The target is a DUF6881 domain-containing protein from Pseudomonadota.

Target sequence, possibly a single domain of the protein: MEYIDVEWLHQDSNEPVRLVSELDHRRYEIRKLEFFSGGKVGFASQDRNSPGTELGNAEVPSLTEINESLEFNGISISSQTFEILWAAHAVPAA

Starting nanobody, numbered sequentially rather than by an antibody scheme: QVKLEESGGGSVQAGGSLRLSCAASGHTDSSYYMGWFRQVPGKEREGVARIQVTLSSTWYADSVRDRFTISQDNAKNTVYLQMNSLKLEDTAIYYCTLSRRPLSFGSPGDYVWGQGTQVTVSS

Computed backbone of the complex, before any changes:
């Protein structure tokens, strides 16, 4: 498993400003969080997701490729850091 | 609104070549990614190749690496997919896509999609 935290610098309120992903060894998303400038957080996993957020269906590029664009700033994070974010933001539907 | 116009599909014998073209119309003020996905009926779409337009960095699926080449003509806002040494398993509908994020780094609904062009490889 690999965990990444990607900041996305842009002015579009309809796109996330931060994407946090759990990736399997093929770099497919297992879980993800999307953070929006207005404070909304979307989540997705294989069995549940918030409206408007869903898992990608293809291999996620390496951090090297992602960071080639100046609008992205991605880093590796620990599984423990990911689980803290997931527990805080992936709230079950009411 | 950005629109994509695809061309170049068709039928070819195995071992042959085809070149797909995708022209983007409309304006964007930021860097973007263009590329192709393909879909066999009854299966999920899969990424084939992509290019970051400003940086010209490319990516290829393992199944097409060394056989397919993506390139661009920035003056025409057009990308090309040169498909060489075609195999039966390359038969699919090929969709051109455009996105502001890396094409495999987002929800599928976040892309601009072309109409699709059929590529058929026969023995």
């Amino acid at each position: 498993m690999e965990y990444i935290d990607v900041e996305w610098l842009h002015q579009d309120s309809n796109e996330p400003v931060r994407l946090v992903s759990e990736l399997d060894h093929r770099r497919y998303e297992i879980r993800k969080l999307e953070f929006f400038s207005g404070g909304k957080v979307g989540f997705a996993s294989q069995d549940r997701n918030s409206p408007g957020t869903e898992l990608g269906n293809a291999e996620v590029p390496s951090l090297t490729e992602i960071n080639e664009s100046l609008e992205f700033n991605g880093i590796s994070i620990s599984s423990q850091t990911f689980e803290i974010l997931w527990a805080a933001h992936a709230v079950p539907a009411a | 609104q950005v629109k994509l116009e695809e061309s170049g599909g068709g039928s070819v014998q195995a071992g042959g070549s085809l070149r797909l073209s995708c022209a983007a119309s409309g304006h964007t003020d930021s860097s973007y990614y263009m590329g192709w996905f393909r879909q066999v009926p009854g299966k999920e779409r899969e990424g084939v190749a992509r290019i970051q337009v400003t940086l010209s960095s490319t990516w290829y699926a393992d199944s097409v690496r060394d056989r397919f080449t993506i390139s661009q003509d920035n003056a025409k806002n057009t990308v090309y997919l040169q498909m060489n040494s075609l195999k039966l398993e390359d038969t699919a509908i090929y969709y051109c896509t455009l996105s502001r994020r890396p094409l495999s780094f987002g929800s599928p609904g976040d892309y601009v999609w072309g109409q699709g062009t059929q590529v058929t490889v026969s023995s």

All structures and outcomes here are computed predictions, not measurements of binding.

## Trial 1: Gly106

The starting nanobody is the first baseline. Its Gly106, in CDR3, grazes target Lys32 and Gly56. What does leucine in place of Gly106 do?

Prediction: The variant is inferior by the score. It cannot be placed reliably on the target, perhaps because the loop needs glycine's small size or flexibility.

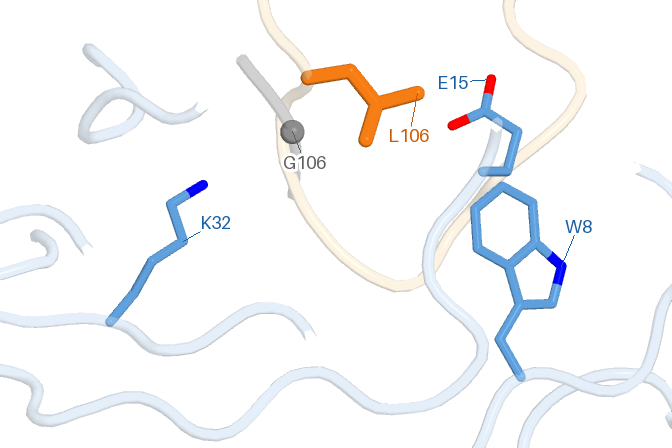
Leucine (orange) in place of Gly106 (gray), overlaid on the baseline pose, with target Trp8, Glu15 and Lys32 (blue). Dashes in these pictures mark polar contacts in a single prediction; the text follows the consensus of the predictions, so the two can differ.

## Trial 2: Asp110

Binder Asp110, in CDR3, lies near the similarly charged target Glu15. How does tyrosine in place of Asp110 fare?

Prediction: Predicted affinity falls. Removing a repulsion might seem helpful, but no dependable pose emerges to explain the result.

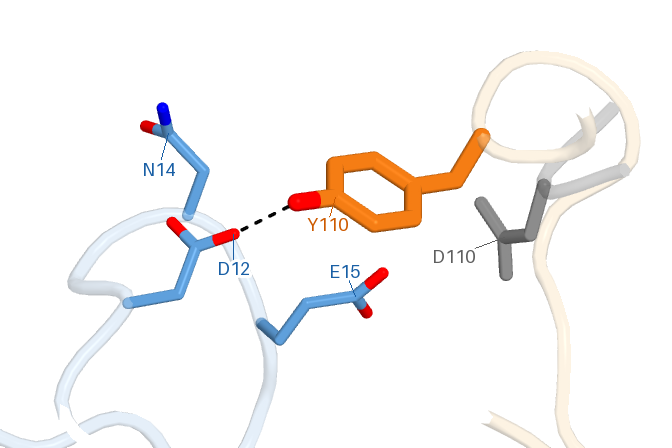
Tyrosine in place of Asp110, with target Asp12, Asn14 and Glu15.

## Trial 3: Tyr33 and Phe105

In CDR1, Tyr33 brushes target Ser69 and Phe72. In CDR3, Phe105 nestles against target Val6, Leu19, Val60 and Ile66. What follows from asparagine in place of Tyr33 and valine in place of Phe105?

Prediction: The pair is predicted to impair binding, and the pose is uncertain. Valine may be too short for this hydrophobic patch, though either substitution could be responsible.

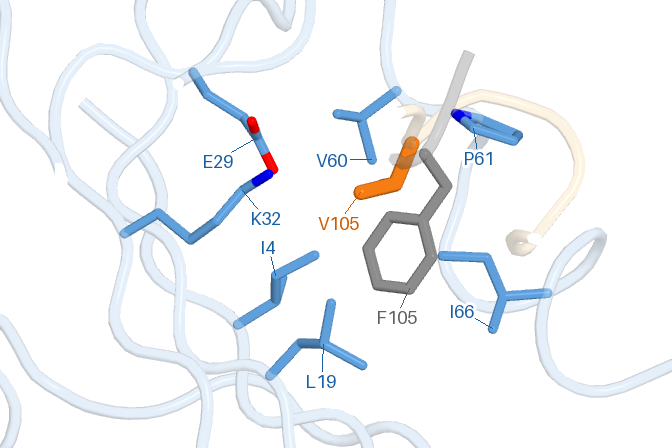
Valine in place of Phe105, with target Leu19, Val60 and Ile66.

## Trial 4: Arg101 and Gly109

CDR3's Arg101 rests against target Trp8 and Pro16 and forms salt bridges with Glu15 and Glu34. Binder Gly109 skims target Glu54. What about proline in place of Arg101 and arginine in place of Gly109?

Prediction: The predicted effect is negative, with no reliable pose. Losing the salt bridges is a plausible cause, but is not tested alone.

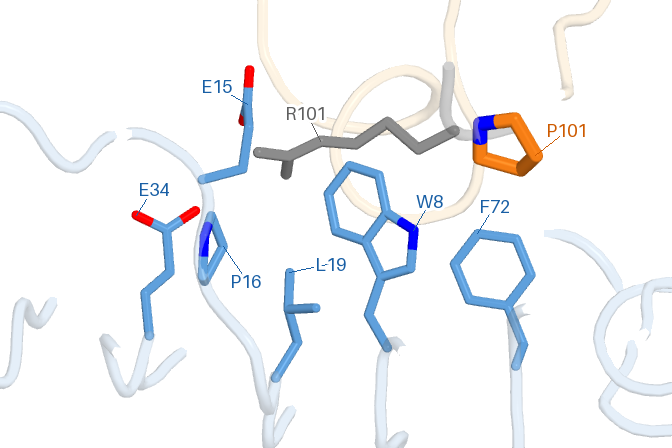
Proline in place of Arg101, with target Trp8, Glu15, Pro16 and Glu34.

## Trial 5: Trp59

Trp59, in CDR2, only just reaches target Glu65. What happens with histidine in place of Trp59?

Prediction: Predicted affinity rises, and this variant becomes the baseline. His59 settles against Glu65, suggesting that a smaller, more polar ring suits this acidic helix.

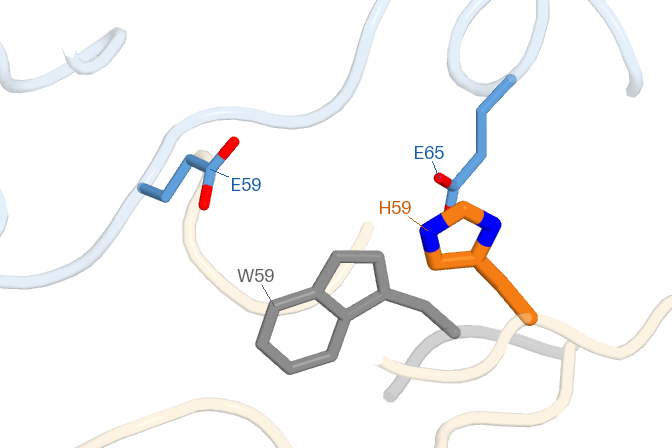
Histidine in place of Trp59, with target Glu59 and Glu65.

## Trial 6: Asp110

Binder Asp110 now sits near another acid, target Glu34. What does tyrosine in place of Asp110 do on this baseline?

Prediction: It is predicted to diminish binding. Tyr110 finds no lasting partner, and binder Arg50 loses its packing against target Glu65, which may outweigh any relief of repulsion.

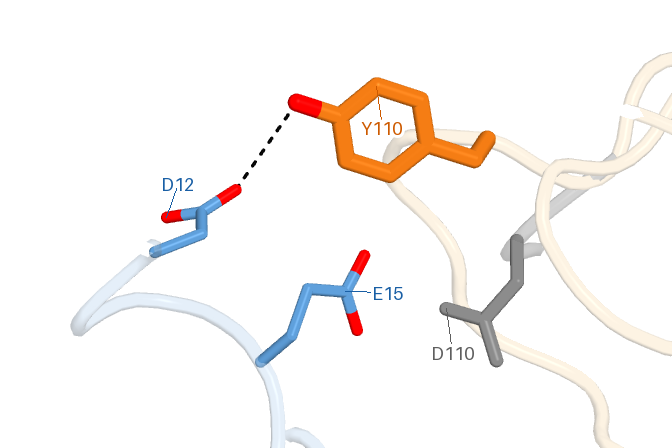
Tyrosine in place of Asp110, with target Asp12 and Glu15.

## Trial 7: Pro102 and Ser104

In CDR3, Pro102 leans on target Phe72, while Ser104 contacts target Ala58 and Pro61 and hydrogen-bonds to the Glu59 backbone. How do methionine in place of Pro102 and aspartate in place of Ser104 fare?

Prediction: Predicted affinity is about unchanged, and the baseline stays. The binder adopts another pose, with Met102 against target Trp8, His10, Asp12 and Glu15, and Asp104 lacking a stable contact. The new packing may offset what is lost.

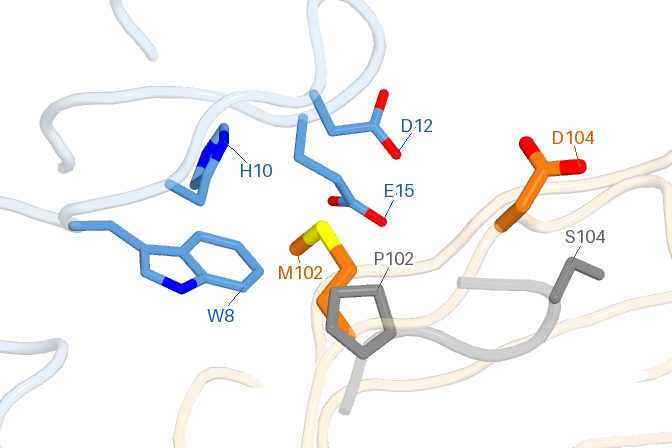
Methionine in place of Pro102 and aspartate in place of Ser104, with the baseline overlaid on the new pose beside target Trp8, His10, Asp12 and Glu15.

## Trial 8: Arg100 and Arg101

Both CDR3 arginines lie against target Trp8. Arg100 pairs with target Glu71, and Arg101 with target Glu15 and Glu34, beside Pro16 and the positive Lys32. What comes of tyrosine in place of Arg100 and valine in place of Arg101?

Prediction: The variant is far inferior by the score and has no trustworthy pose. This acidic surface probably needs positive charge, although each arginine's share is unresolved.

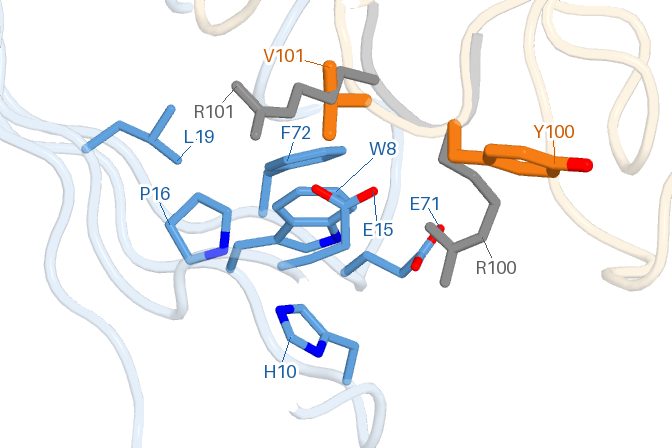
Tyrosine in place of Arg100 and valine in place of Arg101, overlaid on the baseline pose, with target Trp8, Glu15 and Glu71.

## Trial 9: Leu55 and His59

In CDR2, Leu55 contacts target Ser69 and His59 contacts target Glu65. What is the effect of glycine in place of Leu55 and tryptophan in place of His59?

Prediction: Predicted affinity falls sharply, and the binder's placement is doubtful. Reversing trial 5 likely contributes, and losing leucine's packing may add to the cost.

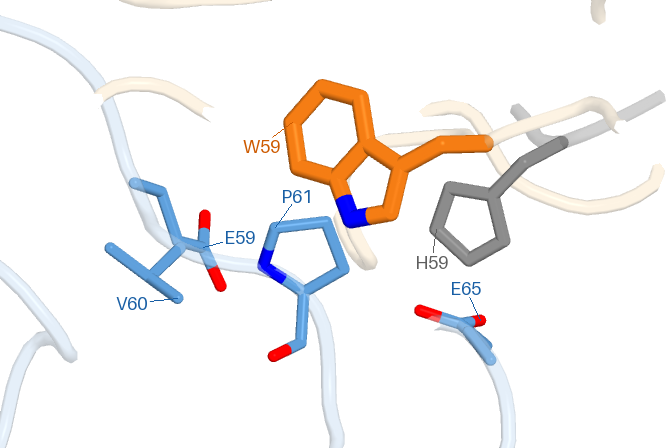
Tryptophan in place of His59, with target Pro61 and Glu65.

## Trial 10: Arg50 and Ser107

CDR2's Arg50 lies against target Glu65 in a salt bridge, and CDR3's Ser107 contacts target Glu54. What about aspartate in place of Arg50 and threonine in place of Ser107?

Prediction: The predicted effect is strongly negative. No convincing pose is found. Aspartate could repel Glu65, but threonine's part cannot be separated.

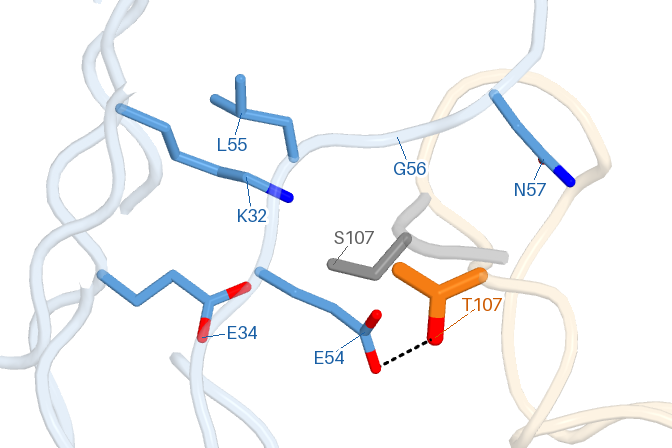
Threonine in place of Ser107, with target Lys32, Glu34 and Glu54.

## Trial 11: Arg50 and His59

Binder Arg50 and His59 both engage target Glu65. How do lysine in place of Arg50 and tyrosine in place of His59 compare?

Prediction: Together they are predicted to diminish binding. In a changed pose, Lys50 hydrogen-bonds to target Asn73 and the backbones of Asn67, Ser69 and Phe72, and lies against Asn67 and Leu70. Binder Tyr59 meets target Asn67 and Glu68. These contacts apparently do not make up for leaving Glu65.

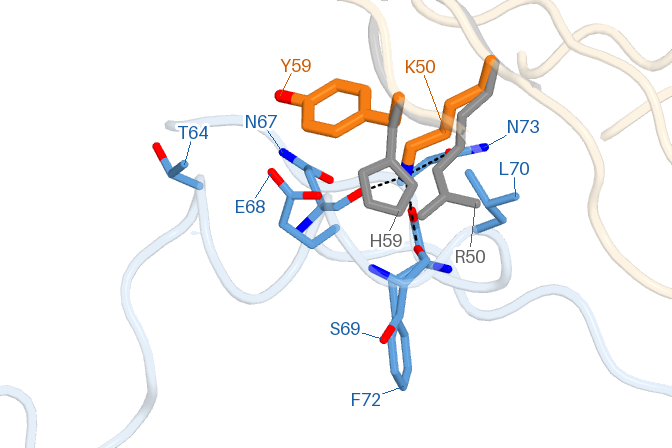
Lysine in place of Arg50 and tyrosine in place of His59, with the baseline overlaid on the new pose beside target Asn67, Glu68 and Asn73.

## Trial 12: Leu103 and Ser104

CDR3's Leu103 grazes target Pro61. Its neighbor Ser104 contacts target Ala58 and Pro61 and hydrogen-bonds to the Glu59 backbone. What do isoleucine in place of Leu103 and glycine in place of Ser104 do?

Prediction: They are predicted to boost binding greatly, and both enter the baseline. Ile103 still grazes Pro61, while Gly104 skims target Ala58 through Pro61. Binder Glu44 loses a salt bridge to target Arg26, and binder Phe105 loses its packing against target Val60. The contacts do not explain the gain; glycine may let the loop bend more comfortably, but isoleucine could matter too.

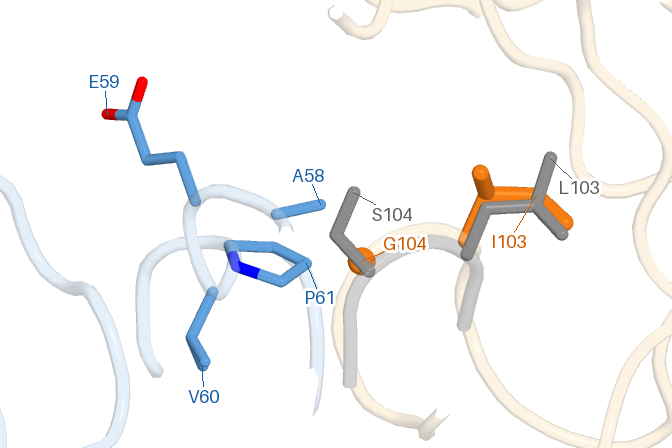
Isoleucine in place of Leu103 and glycine in place of Ser104, with target Ala58 through Pro61.

## Trial 13: Ser31 and Ser107

CDR1's Ser31 hydrogen-bonds to target Glu71, and CDR3's Ser107 both touches and hydrogen-bonds to target Glu54. What follows from alanine in place of Ser31 and tyrosine in place of Ser107?

Prediction: By the score, the variant is inferior. Ala31 makes no persistent contact, and Tyr107 rests on Glu54 without the hydrogen bond. Either lost bond could account for the decline.

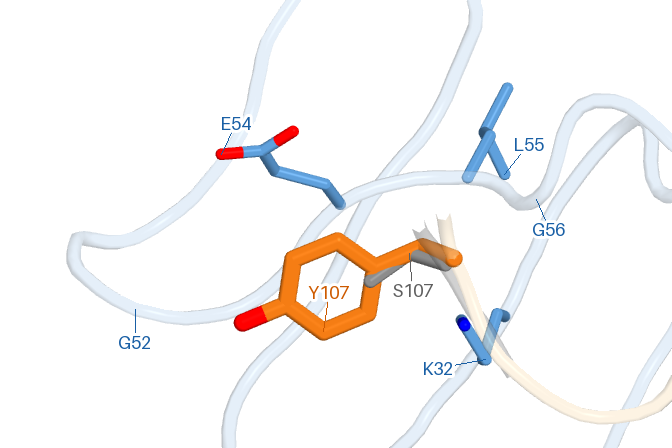
Tyrosine in place of Ser107, with target Lys32 and Glu54.

## Trial 14: Leu55 and Ser107

Binder Leu55 now lies against target Glu68, while binder Ser107 hydrogen-bonds to target Glu54. How do histidine in place of Leu55 and isoleucine in place of Ser107 fare?

Prediction: Predicted affinity falls steeply. His55 scarcely reaches Glu68, and Ile107 contacts Glu54 but has no hydroxyl to offer it. Both changes may contribute.

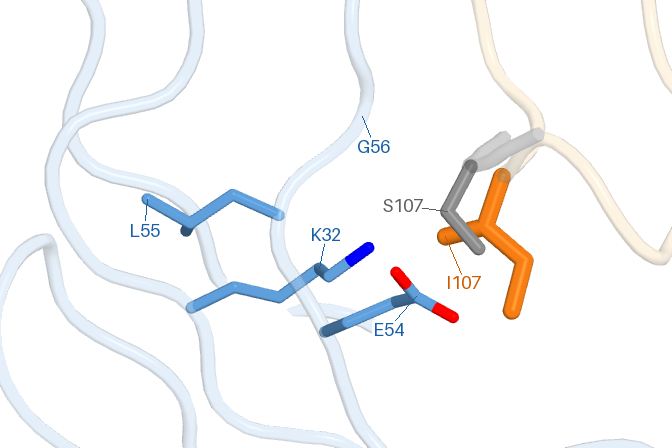
Isoleucine in place of Ser107, with target Lys32 and Glu54.

## Trial 15: Gly106

Binder Gly106 now brushes target Gly56 and Asn57. What does leucine in place of Gly106 do here?

Prediction: It is predicted to impair binding severely. Leu106 makes only glancing contact with target Lys32 and Leu55 through Asn57. Binder Phe105 trades target Phe72 for Ile4, binder Arg50 and Pro102 gain packing against target Pro61, and binder Asp110 is no longer near target Glu15. These shifts suggest that the added bulk displaces the loop.

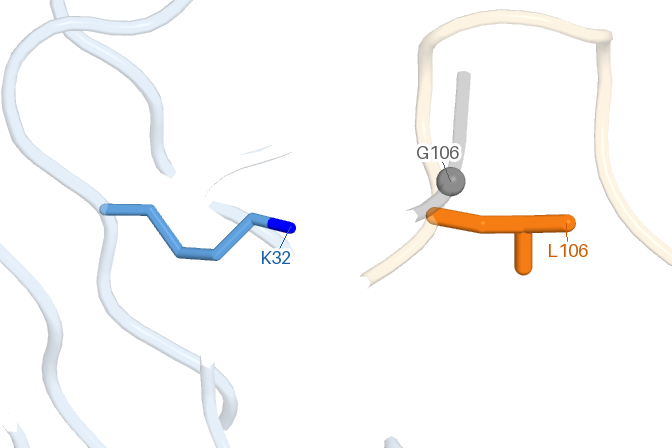
Leucine in place of Gly106, with target Lys32.

## Trial 16: Gln52 and Phe105

CDR2's Gln52 has no consistent target partner, whereas CDR3's Phe105 sits among target Val6, Leu19, Pro61, Ile66 and Phe72. What comes of asparagine in place of Gln52 and leucine in place of Phe105?

Prediction: The variant is superior by the score and becomes the baseline. Asn52 grazes target Glu68, and Leu105 keeps only the packing against Phe72. Binder His59 loses a hydrogen bond to Glu68, and binder Pro102 loses its packing against target Ile66. These sparser contacts do not explain the gain, and neither substitution can be credited alone.

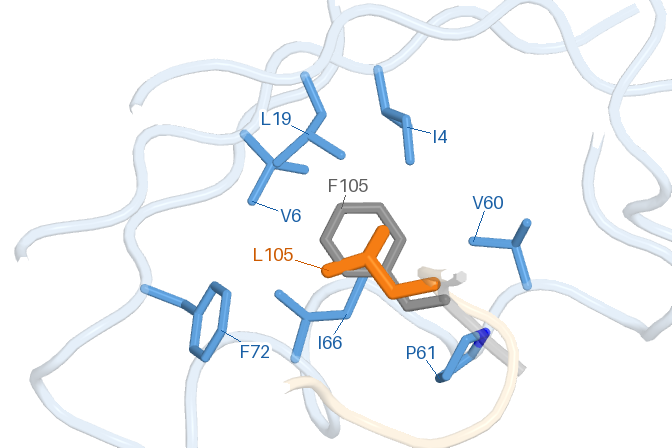
Leucine in place of Phe105, with target Val6, Leu19, Ile66 and Phe72.

## Trial 17: Asp110

In this baseline, binder Asp110 lies close to the negative charge of target Glu34. What is the effect of tyrosine in place of Asp110?

Prediction: The predicted effect is strongly negative. Yet Tyr110 hydrogen-bonds to the backbone of target Gly52, and target Glu54 gains a backbone hydrogen bond with binder Ser107 and packing from binder Pro108. The contacts leave the loss unexplained; aspartate may support the loop's own shape.

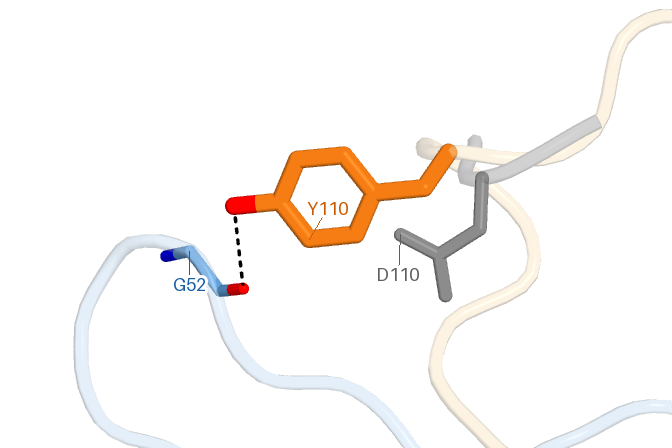
Tyrosine in place of Asp110, with target Gly52.

## Trial 18: Ser31 and Asp110

Binder Ser31 hydrogen-bonds to target Glu71, and binder Asp110 neighbors target Glu34. What about valine in place of Ser31 and tyrosine in place of Asp110?

Prediction: The pair is predicted to diminish binding greatly. Val31 lacks the Glu71 bond and merely brushes target Ser69, while Tyr110 again bonds to the target's Gly52 backbone. Binder Ser107 exchanges its packing against target Glu54 for hydrogen bonds to that residue's backbone and to target Glu34, and binder Pro108 settles onto Glu54. Tyrosine alone causes a large drop in trial 17, so valine's role is unclear.

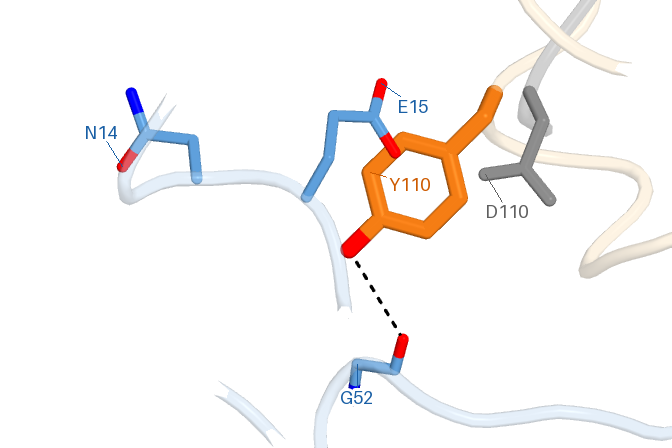
Tyrosine in place of Asp110, with target Asn14, Glu15 and Gly52.

## What the predictions favor

The best design is the trial 16 variant, far superior to the start by the score and with a confidently predicted interface. It carries the new residues Asn52, His59, Ile103, Gly104 and Leu105.

Final nanobody: QVKLEESGGGSVQAGGSLRLSCAASGHTDSSYYMGWFRQVPGKEREGVARINVTLSSTHYADSVRDRFTISQDNAKNTVYLQMNSLKLEDTAIYYCTLSRRPIGLGSPGDYVWGQGTQVTVSS

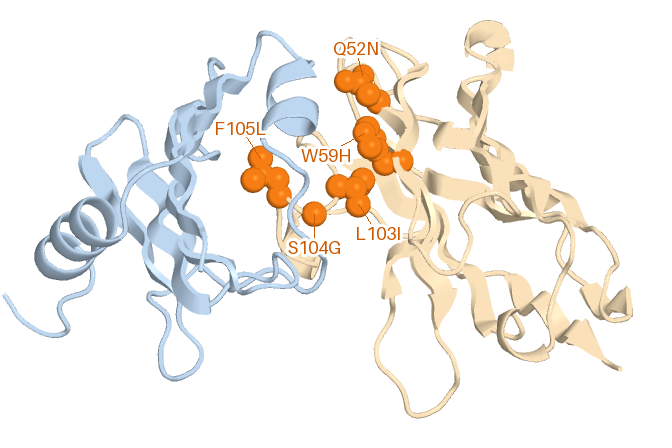
The final complex, with the target pale blue, the binder pale orange and side chains that differ from the start as orange spheres.

The predictions favor positive and polar side chains facing this target's glutamates. Binder Arg100 and Arg101 lie against target Trp8, the first pairing with Glu71 and the second with Glu15 and Glu34. Binder Arg50 and His59 hold target Glu65. The small hydroxyl side chains of binder Ser31, Ser57 and Ser107 hydrogen-bond to target Glu71, Glu68 and Glu54, respectively.

Nonpolar packing centers on target Phe72, which meets binder Tyr33, Pro102 and Leu105. Binder Phe37, Leu55 and Pro108 add packing against target Ala58, Glu68 and Asn57, respectively. Within CDR3, the favored pattern is a hydrophobic residue at 105 between two glycines, although Gly104 and Leu105 are each tested only alongside another substitution.

The predictions argue most directly against leucine at binder position 106 and tyrosine at 110, even though Asp110 sits near target acids. Paired substitutions also caution against removing the interface arginines or replacing Ser31, Leu55 or Ser107. Extra contacts alone are a poor guide to predicted affinity for this target.